The surface this nanobody covers is one face of a helix, with a neighbouring strand and nearby loops, on a DUF3291 domain-containing protein from Microbacteriaceae. It offers both hydrophobic and polar side chains, with arginines at one end. All structures and binding effects here come from computation rather than measurement.

Target sequence: MPGSPWTSVLELDPGHEYVVMATRFTVQSRRRLLGIMASTQQLWQSLPTTAGLAGHQFAVAPVRGTLSTLTAWRDRPSLDAFVRGPLHASLATDTRPLMQASRFVDWVTLGSDLPPTWRGADDRLDAA

Starting nanobody: EVQLVESGGGLVQAGGSLRLSCVASGITYNLFLMAWYRQPPGNERDWVATILDDFTLYADSVKGRFTVSRDNAKNTLYLQMNSLEPEDTATYYCWDWLNNIWGQGTLVTVSS

Structure prediction before any mutation:
């Protein structure tokens, strides 16, 4: 599956509990997937300075029409602030008409267990 | 280290054509999910076109005039620009979405 490498934003503390969020977006067509990609430039530019973001990874499966995300957060308030923030809200509004389905899940893991794996994230997304 | 290097910019008369290149250097590179952006003088960077595998999408302002293609043997992404207008004047950048890597840009000036 074509994807970005895991990108660490913060130095990880092996004993600290991080919040991991996984998302899977299914879009109606490859054309709509490209439309979503075009909308994400501001998000990519914001990641190095996003408060509490410890790391991220993205994957695209064009045959299935999916965009998947993994993010790791130092704490729940930081994740919540990002989700409620204007950049994420604007992106969600712009991309909602392009989506067929979306799924998301979060869980806690130790810094020693980061980065998360796509297999582990997909298993959790499937169970949700 | 992977780098993207744009070239092919220059001065061209309105109605003319120009082909931009974006060469991935360093290591062998798959140009799977790439985009062209442009930044007009004094303005923000605007999306121009995206290629995902063999499928393309264009901004309305360039649709029918610009074509994205790639040559994986040369690790090169192309932007063919036809029927150029003065409003196309900008620095053009290629962007690798998966790796979040930008080129340095190449300036295109379209004179009336």
């Amino acid at each position: 599956m074509p994807g970005s490498p895991w990108t660490s934003v913060l130095e990880l503390d092996p004993g600290h509990e991080y919040v991991v969020m996984a998302t899977r977006f299914t879009v109606q067509s490859r054309r709509r997937l490209l439309g979503i990609m075009a909308s994400t430039q501001q998000l990519w530019q914001s990641l190095p300075t996003t408060a509490g973001l410890a790391g991220h990874q993205f994957a695209v499966a064009p045959v299935r029409g999916t965009l998947s995300t993994l993010t790791a957060w130092r704490d729940r308030p930081s994740l919540d602030a990002f989700v409620r923030g204007p950049l994420h809200a604007s992106l969600a509004t712009d991309t909602r008409p392009l989506m067929q389905a979306s799924r998301f899940v979060d869980w806690v893991t130790l810094g020693s267990d980061l980065p998360p794996t796509w297999r582990g994230a997909d298993d959790r997304l499937d169970a949700a | 280290e992977v780098q993207l290097v744009e070239s092919g910019g220059g001065l061209v008369q309105a109605g003319g054509s120009l082909r931009l290149s974006c060469v991935a250097s360093g290591i062998t590179y798959n140009l799977f999910l790439m985009a062209w952006y442009r930044q007009p003088p004094g303005n923000e960077r605007d999306w121009v076109a995206t290629i995902l595998d063999d499928f393309t999408l264009y901004a309305d302002s360039v649709k029918g005039r610009f074509t994205v293609s790639r040559d994986n043997a040369k690790n090169t992404l192309y932007l063919q620009m036809n029927s150029l207008e003065p409003e196309d004047t900008a620095t053009y950048y290629c962007w690798d979405w998966l790796n979040n890597i930008w080129g340095q840009g190449t300036l295109v000036t379209v004179s009336s």

Numbering runs sequentially along each chain, not by an antibody scheme. At the start, the binder's CDR2 surrounds target Leu34, CDR1 meets target Pro2, Met37 and Pro62, and Trp97 of CDR3 lies against target Met37, Trp44 and Phe58. Framework residues reach target Ala38 and Gln41.

Every substitution is in the binder. Each variant is made from the working design, the best so far, and is discarded unless predicted to beat it.

Problem: Characterise the binding outcome of F32W with L52H.

Solution: Greatly impaired binding is predicted. Binder Phe32 lies against target Pro2 and Pro62, and binder Leu52 against target Leu33, Leu34 and Pro62. The variant cannot be placed with confidence. A bulkier ring or a polar histidine may fit these nonpolar surroundings poorly.

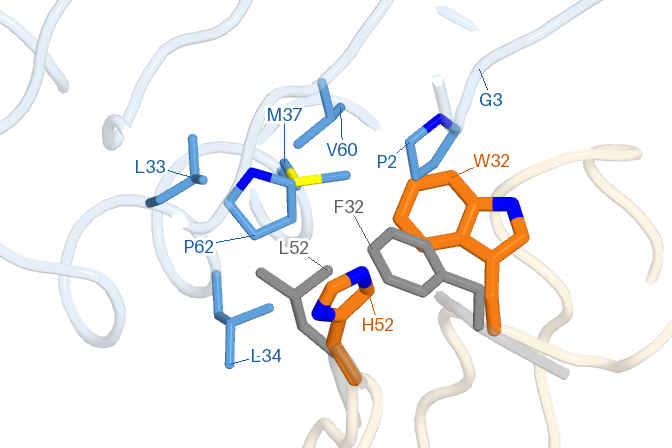
F32W and L52H near target Pro2, Leu34 and Pro62, with old side chains gray, new ones orange and target residues blue. Throughout, dashed lines are the polar contacts of just the one model drawn; the text counts only contacts that most of the models share.

Problem: What is the expected affinity change for the L57D, L98F variant?

Solution: A predicted increase. In CDR3, Leu98 touched target Pro2 and Gly3; with the binder repositioned, Phe98 instead meets target Trp44 and makes a backbone hydrogen bond to it. Asp57 only grazes target Arg31 and Leu34, which Leu57 contacted fully. The aromatic pairing may help, as may an acid near arginines, but their effects cannot be separated. Both enter the working design.

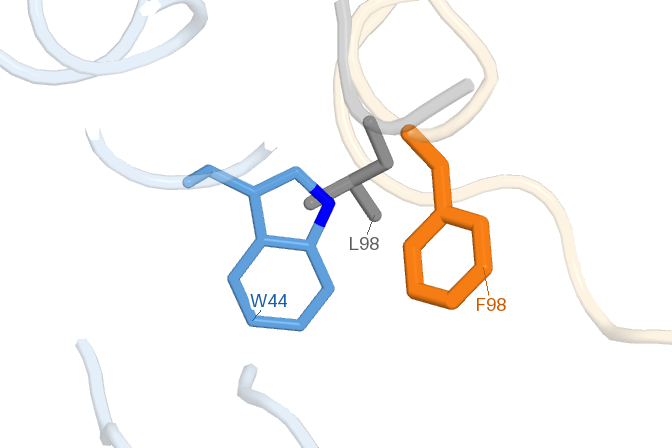
L98F beside target Trp44, with the old binder laid onto the new pose.

Problem: How would L52W, F55W and F98I change the interaction with the target?

Solution: They would be expected to weaken it severely. Leu52 and Phe55 share target Leu34, Phe55 also reaches target Pro62 and Val63, and Phe98 meets target Trp44. No reliable arrangement emerges for the variant. Two tryptophans may crowd CDR2, while isoleucine removes an aromatic partner for the target's tryptophan.

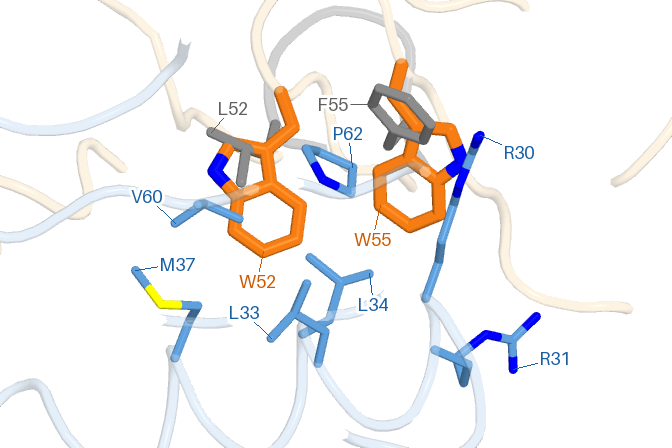
L52W and F55W near target Leu34, Val60 and Pro62.

Problem: Will the target be bound less tightly after T50V and F55L?

Solution: Yes, less tightly, by prediction. Val50 touches target Leu34 just as Thr50 did. Leu55 keeps target Leu34 and adds Arg30, but gives up Pro62 and Val63. The binder moves, and its Phe32 leaves target Met37 and Phe58. A flat ring at binder position 55 may suit the target loop better than leucine does.

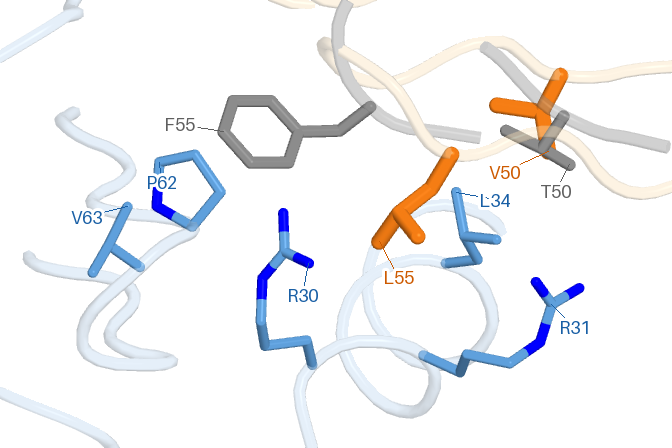
F55L and T50V near target Arg30, Leu34, Pro62 and Val63.

Problem: How does N30G with T50V look for binding?

Solution: Poor; modelled binding deteriorates sharply. Asn30, in CDR1, has no lasting contact with the target, and Thr50 touches only target Leu34, yet the variant finds no dependable binding mode. Glycine might loosen CDR1, but the contacts do not explain the loss.

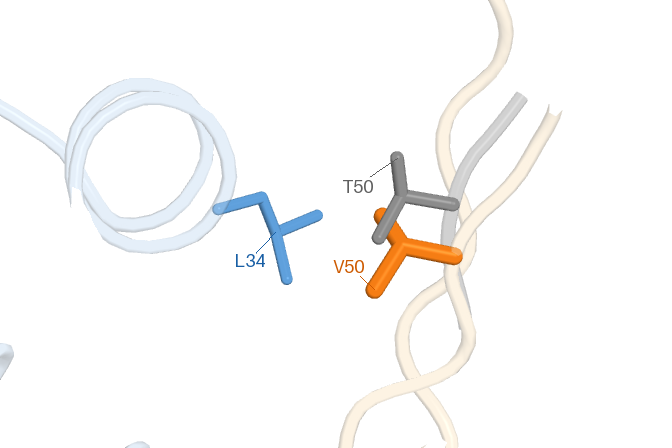
T50V beside target Leu34.

Problem: Does the Y29D, T50V variant represent an improvement in binding to the target?

Solution: No, a large predicted regression. Binder Tyr29 holds no steady contact, Thr50 rests on target Leu34, and the variant's placement is uncertain. Perhaps the tyrosine supports the shape of CDR1 in a way a small acid cannot; the contacts leave this open.

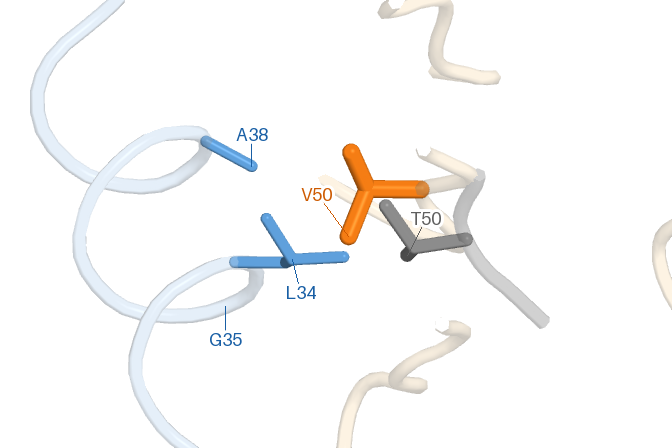
T50V near target Leu34, Gly35 and Ala38.

Problem: Characterise the binding outcome of F32L with T56M.

Solution: Impaired binding is predicted. Binder Phe32 spans target Pro2, Gly3, Met37 and Phe58, and the smaller Leu32 keeps all but Met37. Thr56 brushed target Leu34, whereas Met56 finds no regular partner. Binder Asp57 gains a salt bridge to target Arg31, which apparently does not make up for the thinner hydrophobic contact.

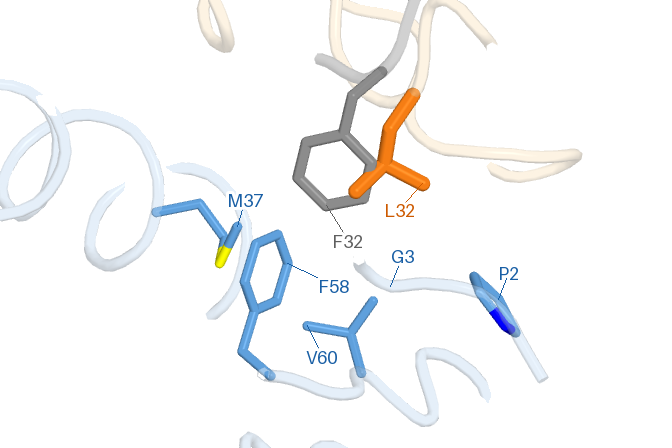
F32L near target Pro2, Gly3, Met37 and Phe58.

Problem: What is the expected affinity change for the F32K, N100D variant?

Solution: A steep predicted decrease. Lysine brings charge to the largely nonpolar site of binder Phe32. Asn100 touches target Gln41 and Gln45 and hydrogen-bonds to the latter, and aspartate lacks its side-chain donor. Either substitution could explain why no trustworthy complex results.

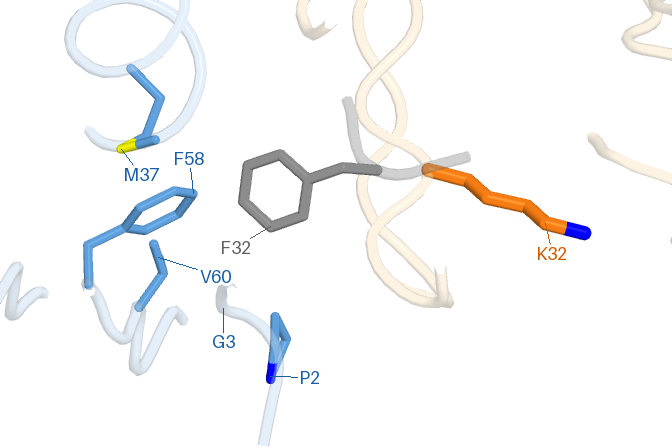
F32K near target Pro2, Met37 and Phe58.

Problem: How would F32K and F55N change the interaction with the target?

Solution: They would weaken it greatly in the model. Two binder rings are lost, one against target Met37 and Phe58, the other against target Leu34, Pro62 and Val63. The variant has no convincing placement, plausibly because charged and polar groups are costly to bury against these surfaces.

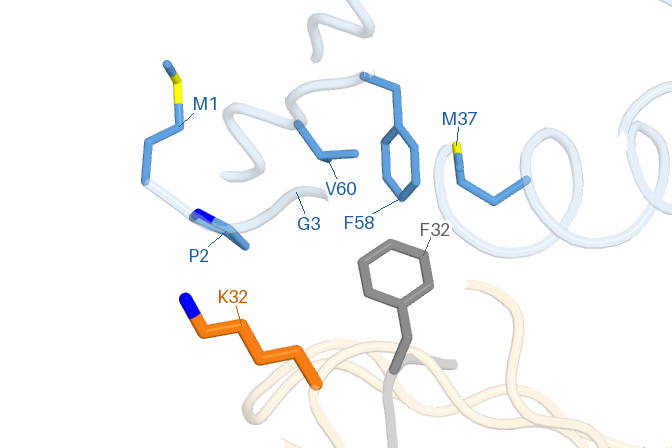
F32K near target Pro2, Gly3, Met37 and Phe58.

Problem: Will the target be bound less tightly after Y29D, F32I and D57L?

Solution: Yes, far less tightly, as computed. The binder settles differently, and its Ile32 keeps only target Pro2 of the four partners Phe32 had. Leu57 regains fuller contact with target Arg31 and Leu34, while Asp29, like Tyr29, makes no steady contact. Binder Phe55 also leaves target Pro62 and Val63. Hydrophobicity may not suffice at binder position 32 without the ring's shape.

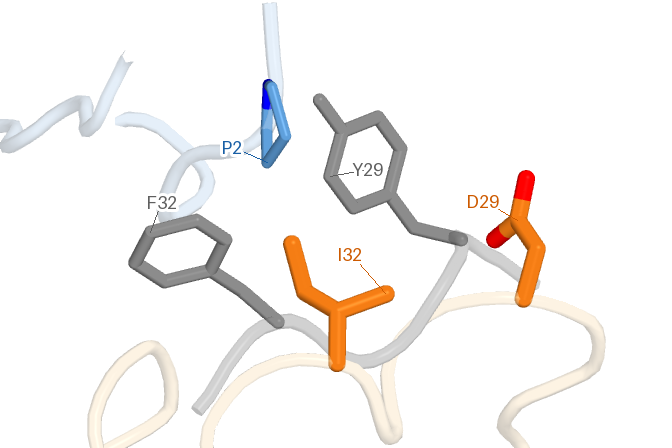
F32I and Y29D with target Pro2, the old binder laid onto the new pose.

Problem: How does the combination of Y29F, W97H and N100G look for binding?

Solution: Poor; predicted binding falls a long way. Binder Trp97 contacts target Met37, Ala38, Gln41, Trp44 and Phe58, and hydrogen-bonds to target Thr40 and the backbone of Met37. Histidine is too small to cover all this. Glycine also removes the side chain of Asn100 from target Gln45, while Tyr29 had no steady partner to lose. The variant cannot be positioned reliably, and the missing tryptophan is the likeliest cause, though not an isolated one.

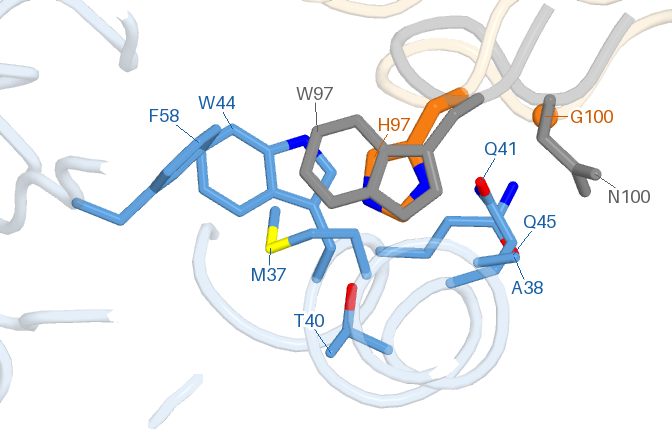
W97H and N100G near target Met37, Gln41, Trp44 and Gln45.

Problem: Does the L52Y, W95H variant represent an improvement in binding to the target?

Solution: No, a major regression is predicted. Tyr52 reaches further than Leu52, adding target Leu33, Val60 and Pro62 to Leu34, but binder Phe55 loses target Pro62 and Val63. Trp95 lay against target Ala38 and Gln41, and His95 keeps neither. The tyrosine may merely displace its neighbour while histidine leaves a gap.

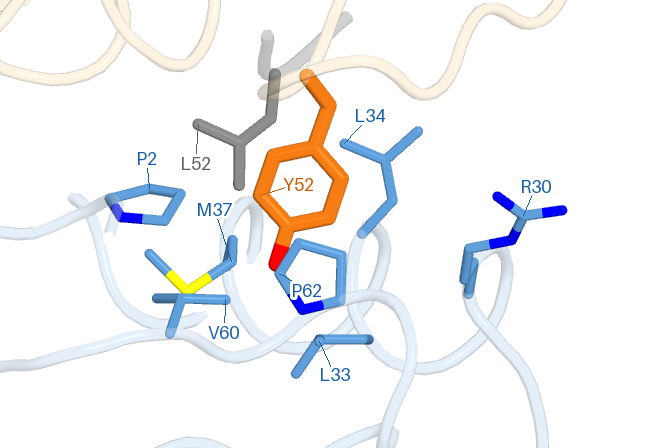
L52Y near target Leu33, Leu34, Val60 and Pro62.

Problem: Characterise the binding outcome of D57E, W95Y and F98M.

Solution: Improved binding is predicted. Where Asp57 made only glancing contact, Glu57 meets target Arg32 and Leu34 in a readjusted complex and hydrogen-bonds to the target backbone at Leu33, Leu34 and Gly35. Exposed amide groups near the start of a helix are natural partners for a carboxylate. Tyr95 keeps target Gln41 but not Ala38, and Met98 trades target Trp44 for Gly3. Framework Tyr37 recovers its hydrogen bond to the backbone of target Ala38. The three share the credit and are carried forward.

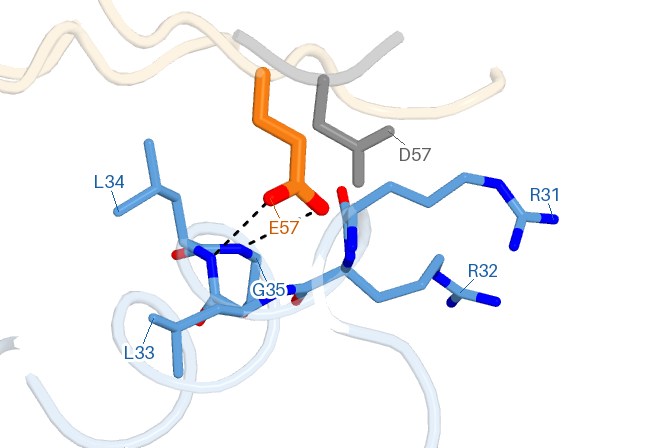
D57E near target Arg32, Leu33, Leu34 and Gly35.

Problem: What is the expected affinity change for the T50V, E57D variant?

Solution: An increase, by prediction. Of the backbone hydrogen bonds Glu57 made, Asp57 keeps the one to target Gly35, and it gains a salt bridge to target Arg32, as does binder Asp60. Val50 stays on target Leu34, with a methyl replacing a hydroxyl beside that nonpolar side chain. T50V has also appeared in losing variants, so its value may depend on its company. Both join the working design.

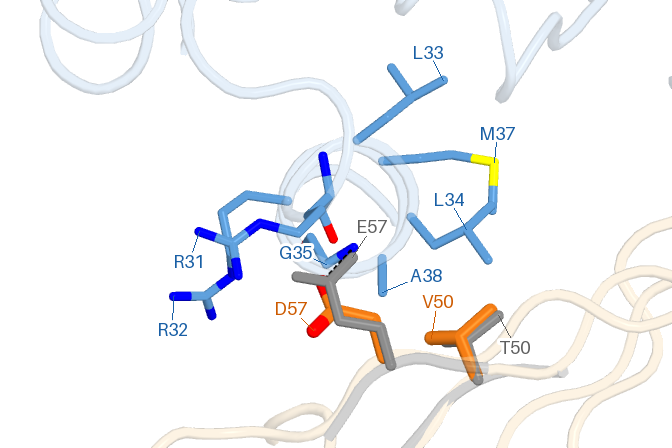
E57D and T50V near target Arg32, Leu34 and Gly35.

Problem: How would F55H and D57Y change the interaction with the target?

Solution: They would weaken it drastically, according to the prediction. Tyrosine cannot reproduce the salt bridge from Asp57 to target Arg32, and histidine is a more polar partner than Phe55 for target Pro62 and Val63. With both CDR2 contacts altered, no credible binding geometry is found.

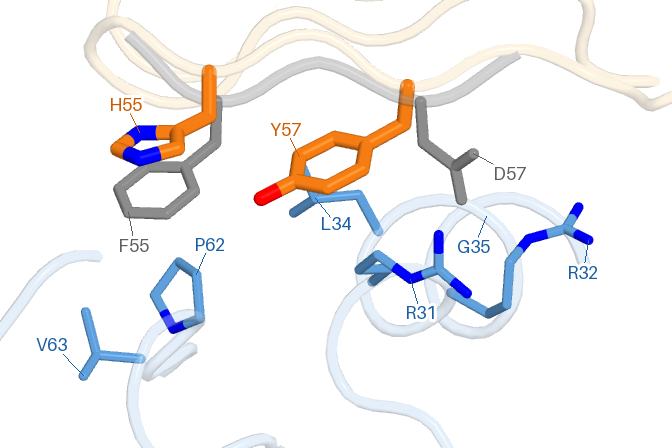
D57Y and F55H near target Arg32, Pro62 and Val63, with the variant laid onto the earlier design's pose.

Problem: Will the target be bound less tightly after Y58H and Y95L?

Solution: Yes, much less tightly in the model. Binder Tyr58 only skimmed target Arg32, and His58 has no steady contact. Leu95 still touches target Gln41, as Tyr95 did, but framework Tyr37 loses its nonpolar contacts with target Ala38 and Gln41. The ring at binder position 95 may help seat that neighbour.

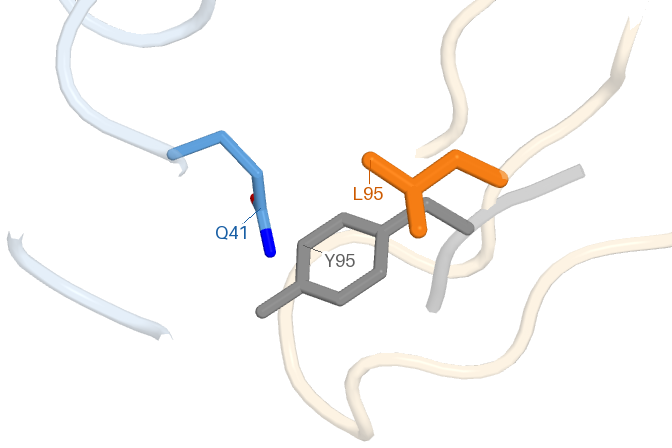
Y95L beside target Gln41.

Problem: How does L33V with Y95W look for binding?

Solution: Poor; computed binding worsens greatly. Binder Leu33 reaches target Met37 and Phe58, whereas the shorter valine scarcely meets Met37. Trp95 retains target Gln41, but the binder moves and its Tyr37 loses target Ala38 and Gln41, hydrogen bond included. Too little bulk at one site and too much at the other could both contribute.

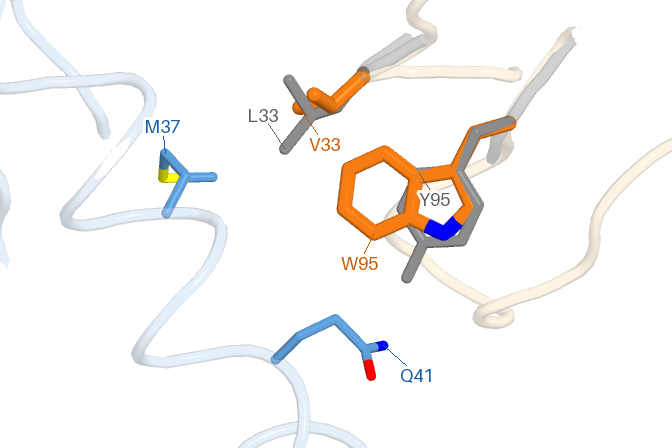
Y95W and L33V near target Met37 and Gln41, with the old binder laid onto the new pose.

Problem: Does the F55I, D57A variant represent an improvement in binding to the target?

Solution: No, a pronounced regression is expected. Ile55 leaves target Pro62 and Val63 for Arg30 and Leu34, much as leucine did. Ala57 touches target Arg31 and Leu34 but can form neither the salt bridge nor the side-chain hydrogen bond of Asp57. Binder Asp60 also loses target Arg32. The new nonpolar contacts seem a poor exchange.

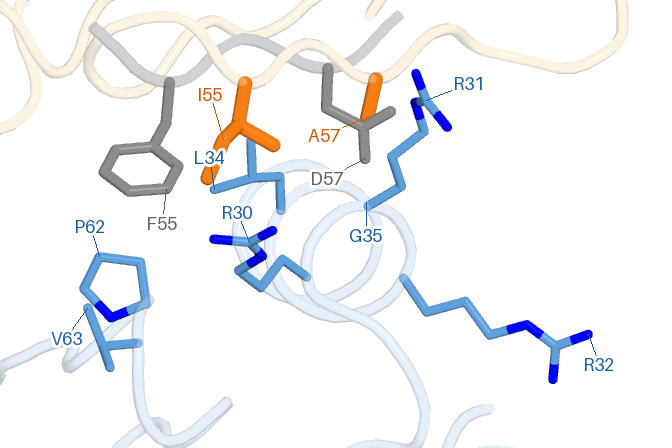
D57A and F55I near target Arg30, Arg32, Leu34 and Pro62.

Problem: Characterise the binding outcome of V50T with Y95W.

Solution: Impaired binding is predicted. Thr50 keeps the contact Val50 had with target Leu34, and Trp95 adds target Ala38 to Gln41. Yet the binder is displaced: its Tyr37 loses target Ala38 and the hydrogen bond there, and its Leu33 yields target Phe58 to Phe32. Tryptophan may compete with the framework tyrosine for space.

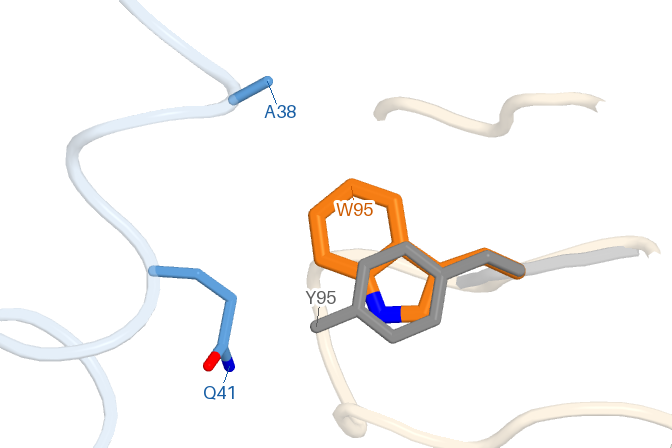
Y95W near target Ala38 and Gln41, with the old binder laid onto the new pose.

The best design overall is the one reached with T50V and E57D. It differs from the start by T50V, L57D, W95Y and L98M, has a confidently modelled interface, and is predicted to bind far better.

Final nanobody: EVQLVESGGGLVQAGGSLRLSCVASGITYNLFLMAWYRQPPGNERDWVAVILDDFTDYADSVKGRFTVSRDNAKNTLYLQMNSLEPEDTATYYCYDWMNNIWGQGTLVTVSS

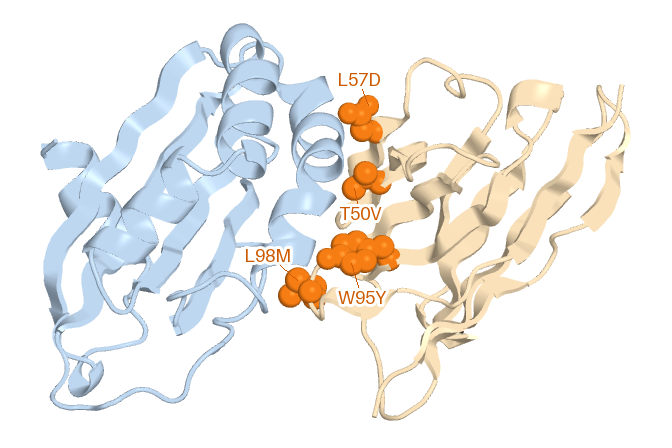
The whole final complex, with the target pale blue, the binder pale orange and side chains that differ from the start as orange spheres.

What does this target want? Since substitutions always came in groups, each preference is an inference. The predictions favor a hydrophobic centre, with binder Trp97 against target Met37, Trp44 and Phe58, and binder Leu33 and Phe32 beside it, the latter reaching target Pro2. In CDR2 they favor modest aliphatic side chains, Val50 and Leu52, on target Leu34, and the ring of Phe55 on target Pro62 and Val63.

At the start of the helix they favor an acid at binder position 57, which in the best design joins Asp60 in pairing with target Arg32. Further along they favor Tyr95 on target Gln41, with framework Tyr37 free to hydrogen-bond to the backbone of target Ala38. Binder position 98 appears more accommodating, with phenylalanine and methionine each present in a predicted improvement.

The predictions argue against charge or altered shape at binder position 32, aromatic rings at 52, replacing Phe55, and shrinking Leu33 or Trp97. They also counsel care with CDR1 residues that seem idle, and against trusting a new contact that comes at the cost of a neighbour's.